# Mutations in a minibinder against prefoldin subunit 4

The target is prefoldin subunit 4 from Chloropicon.

Target sequence: MPSAPNAPQVTKEDQDQINAFGRLNNHYHEIQGKIKAKKKYSEDLEDASNELMLADGDIVKYSYGFVFVHMSEDTAEEKLTAAQEEVDQDITALEGELQDIRKNMDGLKTTLYSKFGNTINLEEE

Starting binder: MEEIYELAIEAARRAPNGDPEVVVEYAEEIRRENPDMSEDDFILILILALSIAIAQRRREEENQ

Modelled complex:
Amino acid sequence: MPSAPNAPQVTKEDQDQINAFGRLNNHYHEIQGKIKAKKKYSEDLEDASNELMLADGDIVKYSYGFVFVHMSEDTAEEKLTAAQEEVDQDITALEGELQDIRKNMDGLKTTLYSKFGNTINLEEE
Amino acid sequence: MEEIYELAIEAARRAPNGDPEVVVEYAEEIRRENPDMSEDDFILILILALSIAIAQRRREEENQ
């Protein structure tokens, strides 16, 4: 009961900033998950393109025979390239969004820790 | 839709030993379940599913 009078008062604005940090942290992890999934997709598109281009081995040739009843090899490569370009653009946009979120979180950390020091702990889990 | 990639993974995963004929069967089932799907999207699913199945088959052979 005696020690609290010297601690900084938590204002409404401080509470709003703490809550905003929590929402940004959740969004940060959501975007990270999206990036990871899209990177895996991009890698598998690249693998498919390489397999199609090289056609190395009987199993590869046989398997893609099922594709070539629908379109030419050149058309298939064109569609794979278009998909790769699209997913890579998506990744770049998401990485930019992630950097913006990080900057906002770091700004809130600086502001809140400047006022409260180590009396608070902002979770980034 | 990340659905193209998810559907390709599912088609490849349901094919025992990475059998391309089974991959095709599941991809065709996906097409029937999604009648509004474009032919381009179906073919992209098929290409990815076959590529994933080939890669899985090669990894299993290397680990035996």

All structures and binding effects here are computed, and would need experiments to confirm them.

1. Relative to the starting design, our first baseline, I47→W is predicted to weaken association with the target. I47, on the binder's third helix, packs against target V67 and L80. Tryptophan lies against target L52 and V60 instead, and the binder shifts, pulling its P20 off target I59 and Y62. The indole is probably too bulky for the space isoleucine fills.

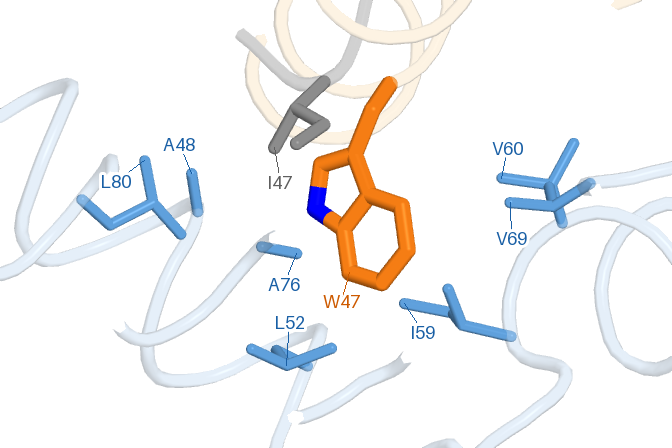
I47→W near target L52, V60 and L80, with the old side chain gray, the new one orange and target residues blue. These views use one predicted model apiece and draw its polar contacts as dashes; the discussion ignores those that don't recur across predictions.

2. Once S51→I is introduced, the predicted interaction weakens sharply. The small serine on helix 3 sits against target A48, whereas the mutant cannot be placed reliably on the target. A larger, branched side chain may hold the two helices apart.

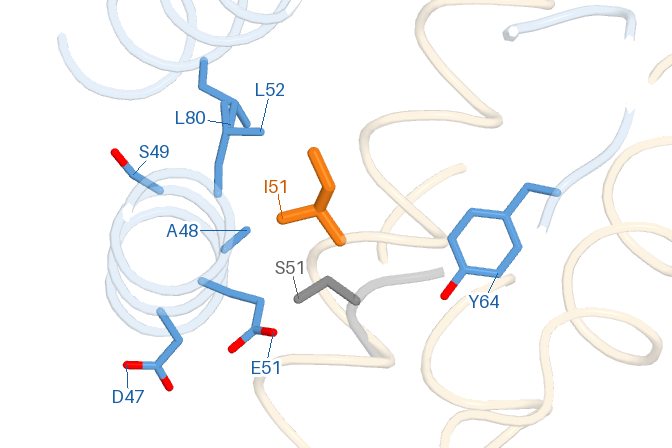
S51→I with target D47, A48 and E51.

3. In the Y5→Q variant, the modelled interaction is essentially preserved. Y5, on the binder's first helix, lies against target K40, Y41 and D44 and hydrogen-bonds to D44. Glutamine keeps that bond and the contact with Y41, so an aromatic ring seems dispensable. The baseline stays as it is.

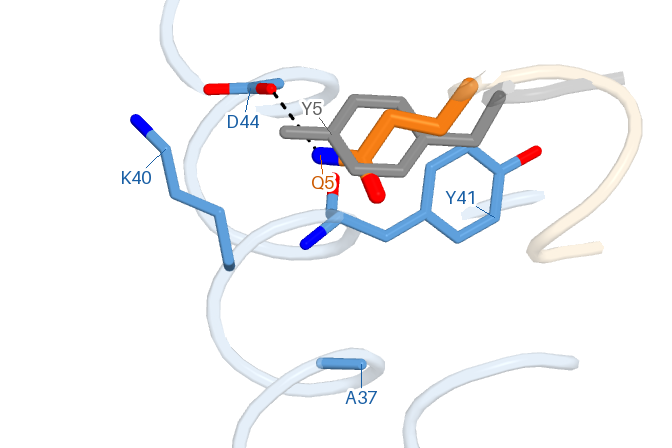
Y5→Q with target K40, Y41 and D44.

4. I43→R comes out as a loss of predicted affinity. Isoleucine on helix 3 rests on target H70 and M71. Arginine keeps both contacts and adds a hydrogen bond to the H70 backbone, but the binder moves, separating its Y5 from target K40 and its P20 from target I59 and Y62. The new bond apparently does not pay for that rearrangement.

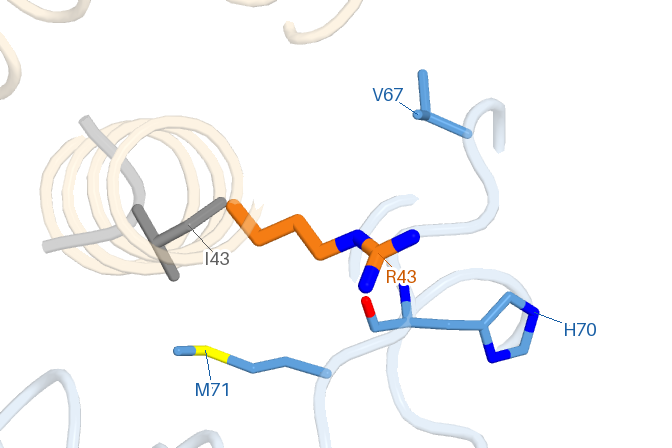
I43→R with target V67, H70 and M71.

5. Compared with the baseline, L48→M greatly weakens the computed association. L48, in the middle of helix 3, nestles against target Y41, D44 and L45; with methionine, no dependable binding arrangement emerges. Both residues are hydrophobic, so the site may depend on leucine's branched shape.

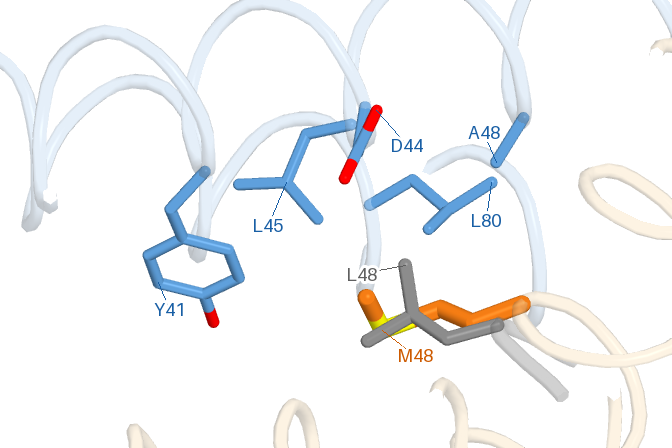
L48→M with target Y41, D44 and L45.

6. With F42→Y in place, the predicted interaction strengthens, and this design becomes the baseline. Phenylalanine, near the start of helix 3, packs against target H70, while tyrosine only grazes it. The added hydroxyl might suit a partly exposed position, but the contacts do not explain the gain.

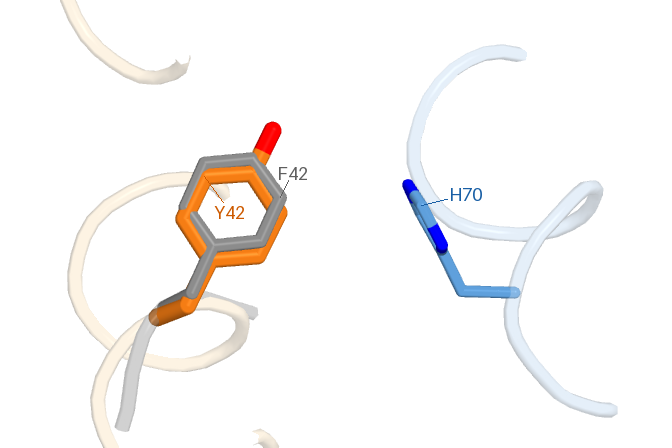
F42→Y beside target H70.

7. In the Y5→H variant, the modelled interaction is stronger, and the mutation is carried forward. Histidine keeps tyrosine's contacts with target K40, Y41 and D44, including the hydrogen bond to D44, although binder S51 loses a hydrogen bond to target E51. The smaller polar ring may fit better between these charged neighbours, though no new contact accounts for the improvement.

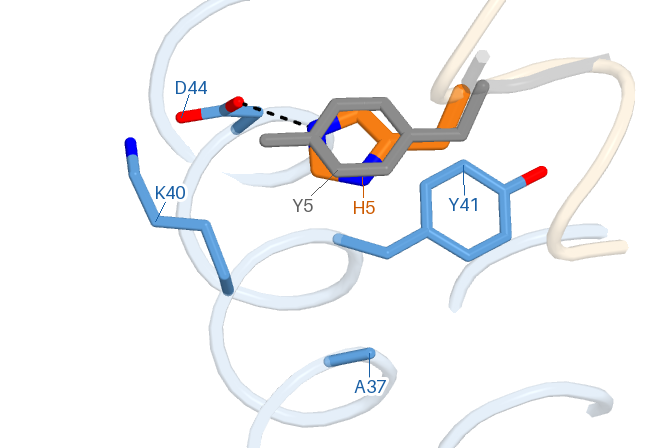
Y5→H with target K40, Y41 and D44.

8. H5→L carries a large penalty in predicted affinity. Histidine's hold on target K40, Y41 and D44 gives way to a complex too uncertain to interpret. Unlike tyrosine, glutamine and histidine, leucine cannot hydrogen-bond to the D44 carboxylate, which is a likely cause.

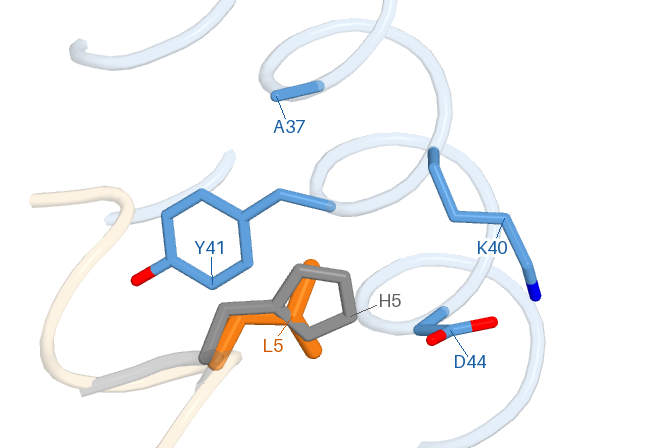
H5→L, laid onto the earlier design's pose, with target K40, Y41 and D44.

9. Against the baseline, M1→V leaves the computed association about the same and is not kept. The binder's N-terminal methionine just brushes target Y41, and valine makes similarly faint contact with target K38, Y41 and E86. Neither seems to contribute much.

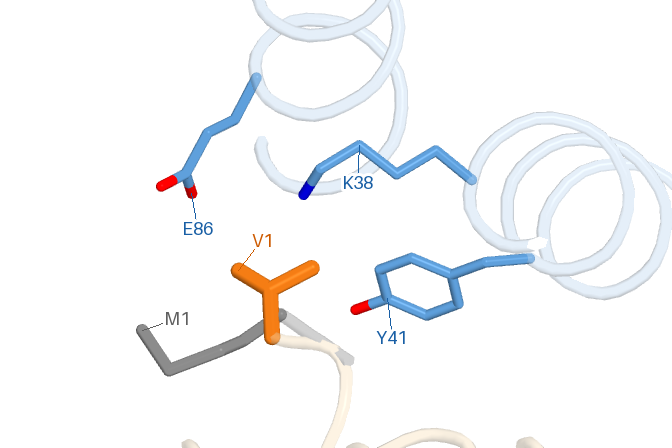
M1→V with target K38, Y41 and E86.

10. Once D36→G is introduced, the predicted interaction persists much as before, so the baseline keeps its aspartate. The position lies in the binder loop leading into helix 3, and neither residue has a lasting contact with the target. Binder L44 picks up target L80, to no evident benefit.

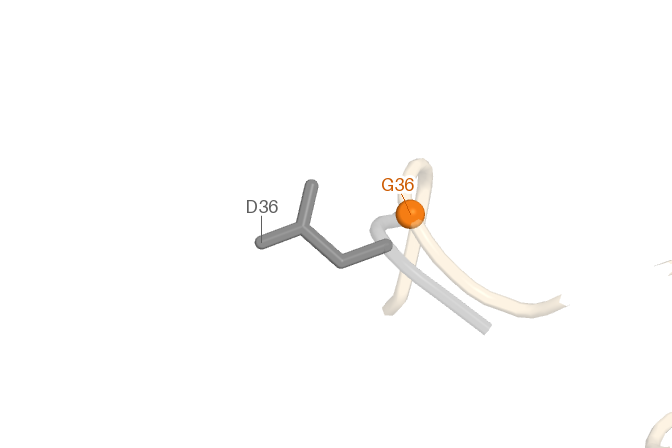
D36→G, with no target residue close enough to be drawn.

11. In the I54→N variant, the modelled interaction is strengthened, giving a new baseline. Isoleucine, toward the end of helix 3, packs against target V60, S63 and Y64. Asparagine trades that packing for contact with target E51 and hydrogen bonds to both E51 and target S63. An amide can donate and accept hydrogen bonds, which plausibly suits this spot between a carboxylate and a hydroxyl.

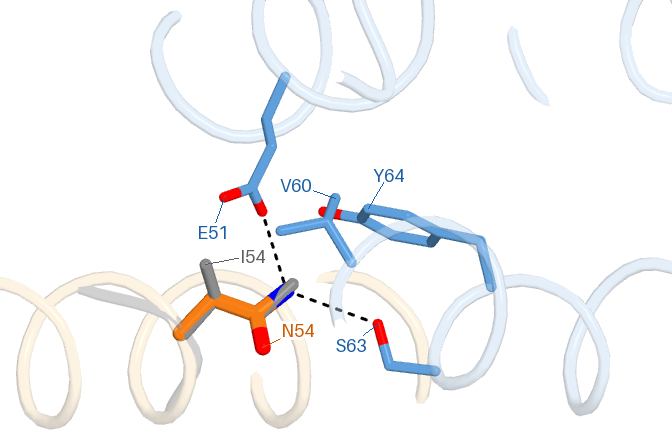
I54→N with target E51, V60, S63 and Y64.

12. D40→G lowers the predicted affinity. The aspartate, at the start of helix 3, forms a salt bridge with target K79, whereas glycine only skims target T75 and K79. Binder D41 takes over the salt bridge, but the pose shifts: on helix 2, binder P20 leaves target Y62 and S63, and binder E21 loses its hydrogen bond to Y62. The original charge pair probably helps set the binder's register.

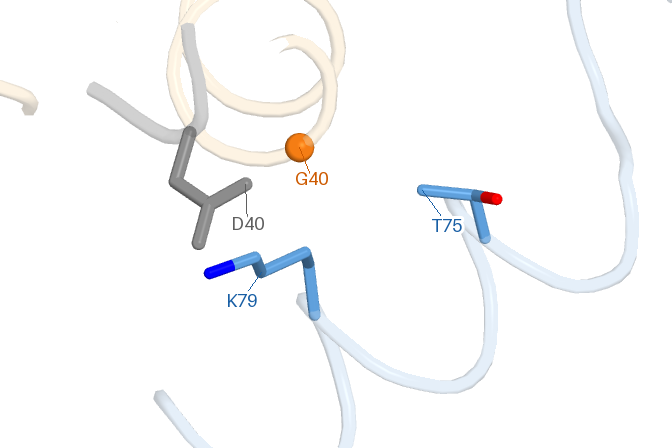
D40→G with target T75 and K79.

13. Relative to the current baseline, S51→I is predicted to weaken association severely. This time there is a structure to inspect. Where serine packs only on target A48, isoleucine also presses on target D47, E51 and Y64. Meanwhile binder E21 loses its packing on target Y62 and F66, and binder L44 leaves target A83. As with design 2, the likely problem is too much bulk where the helices approach closely.

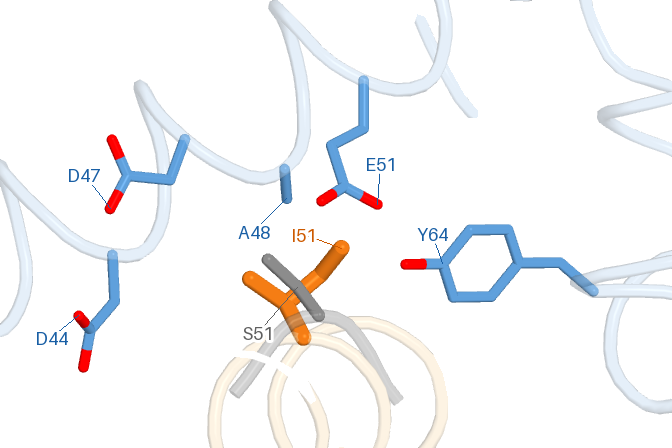
S51→I with target D47, A48, E51 and Y64.

14. With I4→L introduced, the computed interaction is little changed, and the baseline stands. Isoleucine on helix 1 only skirts target Y41, and leucine makes no persistent contact at all, as one might expect at the margin of the interface.

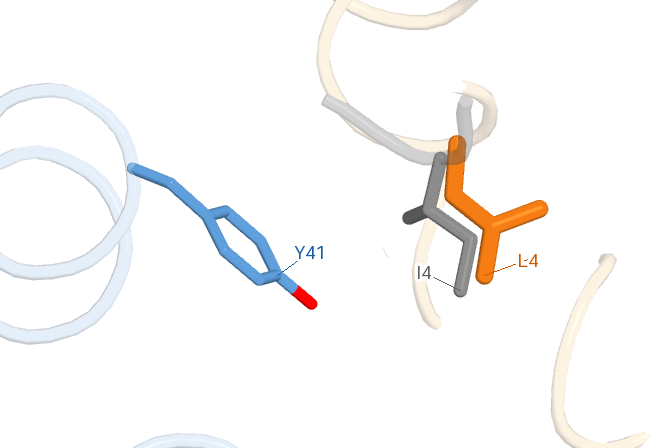
I4→L near target Y41.

15. In the L48→Q variant, the modelled interaction is much weaker. Leucine's packing on target Y41, D44 and L45 is replaced by no trustworthy pose. A polar amide is presumably a poor partner for the Y41 ring and the L45 side chain, and, like methionine, glutamine lacks leucine's shape.

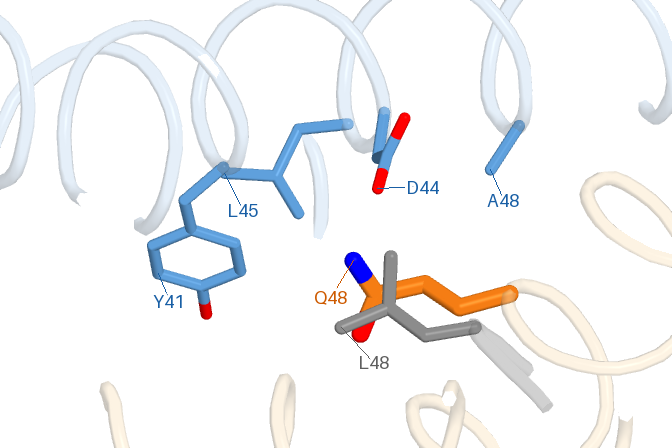
L48→Q with target Y41, D44 and L45.

16. H5→F brings a steep drop in predicted affinity. Histidine hydrogen-bonds to target D44, whereas the phenylalanine mutant finds no convincing position on the target. Phenylalanine is the tolerated tyrosine minus its hydroxyl, which supports the idea that this site needs a hydrogen-bond donor more than a ring.

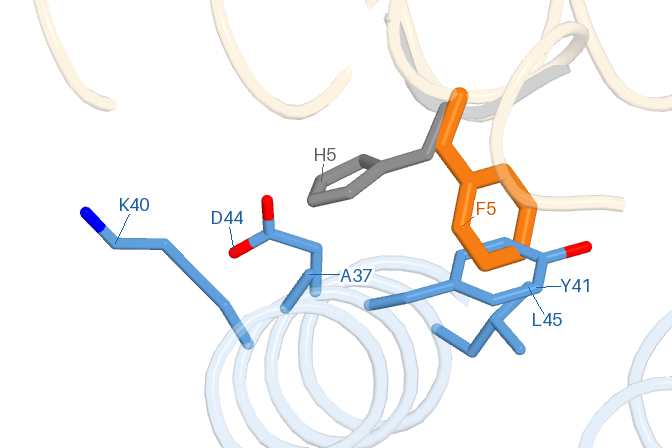
H5→F, laid onto the earlier design's pose, with target K40, Y41 and D44.

17. Compared with the baseline, L48→G weakens the computed association drastically, and the binder's placement is unresolved. Glycine removes the side chain that meets target Y41, D44 and L45, and may also loosen helix 3. Together with the methionine and glutamine results, this suggests that the site needs filling with a hydrophobe of the proper shape.

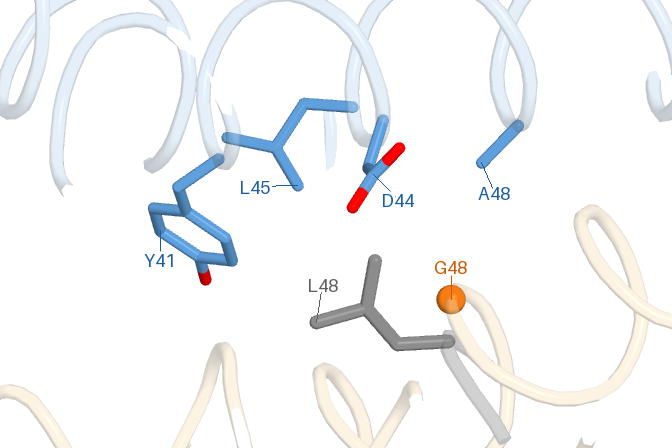
L48→G with target Y41, D44 and L45.

18. Once L50→T is introduced, the predicted interaction weakens. Both residues pack against target S63 and Y64 from helix 3, but with threonine, binder E21 loses its hydrogen bond and packing with target Y62, and binder R57 leaves target I59. The shorter, more polar side chain may support these neighbouring contacts less well.

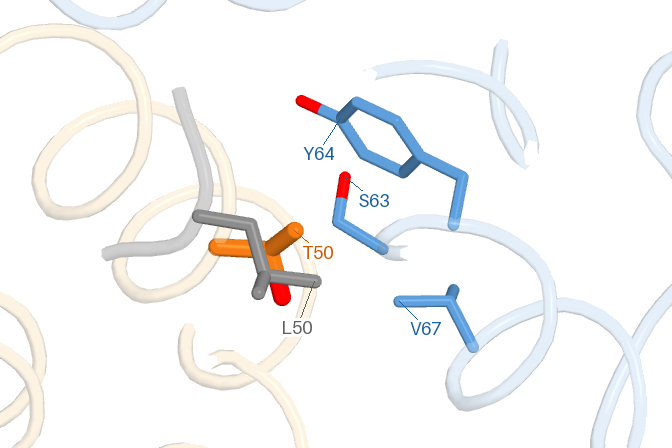
L50→T with target S63, Y64 and V67.

The best design is number 11, which carries Y5→H/F42→Y/I54→N. It is predicted to bind far better than the starting design, and its interface is modelled with confidence.

Final binder: MEEIHELAIEAARRAPNGDPEVVVEYAEEIRRENPDMSEDDYILILILALSIANAQRRREEENQ

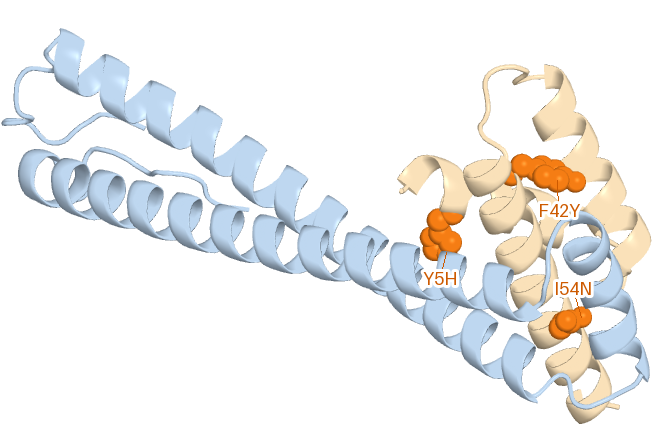
The final complex, with the target pale blue, the binder pale orange and side chains that differ from the start as orange spheres.

The predictions favor a closely fitted, largely hydrophobic face on the binder's third helix. That means leucine at 48 against target Y41, D44 and L45, isoleucine at 47 against target V67 and L80, isoleucine at 43 against target H70 and M71, and leucine at 50 against target S63 and Y64. Binder position 51, opposite target A48, appears to need a small side chain.

Around that core, the predictions favor well-placed polar groups: a hydrogen-bond donor at binder position 5 for target D44, with histidine the best tried; asparagine at 54 for target E51 and S63; and aspartate at 40 for target K79. Tyrosine is preferred to phenylalanine at 42, for unclear reasons. The final model also retains salt bridges from binder E2 to target K38 and from binder R58 to target E51, though neither binder residue was mutated.

The changes to avoid are added bulk at binder positions 47 and 51, arginine at 43, threonine at 50, glycine at 40, replacement of L48, and a purely hydrophobic side chain at 5. Several of these disturb the contacts of binder P20 or E21 with target Y62, so that patch is worth checking even after a distant mutation. The substitutions tried at binder positions 1, 4 and 36 make little predicted difference.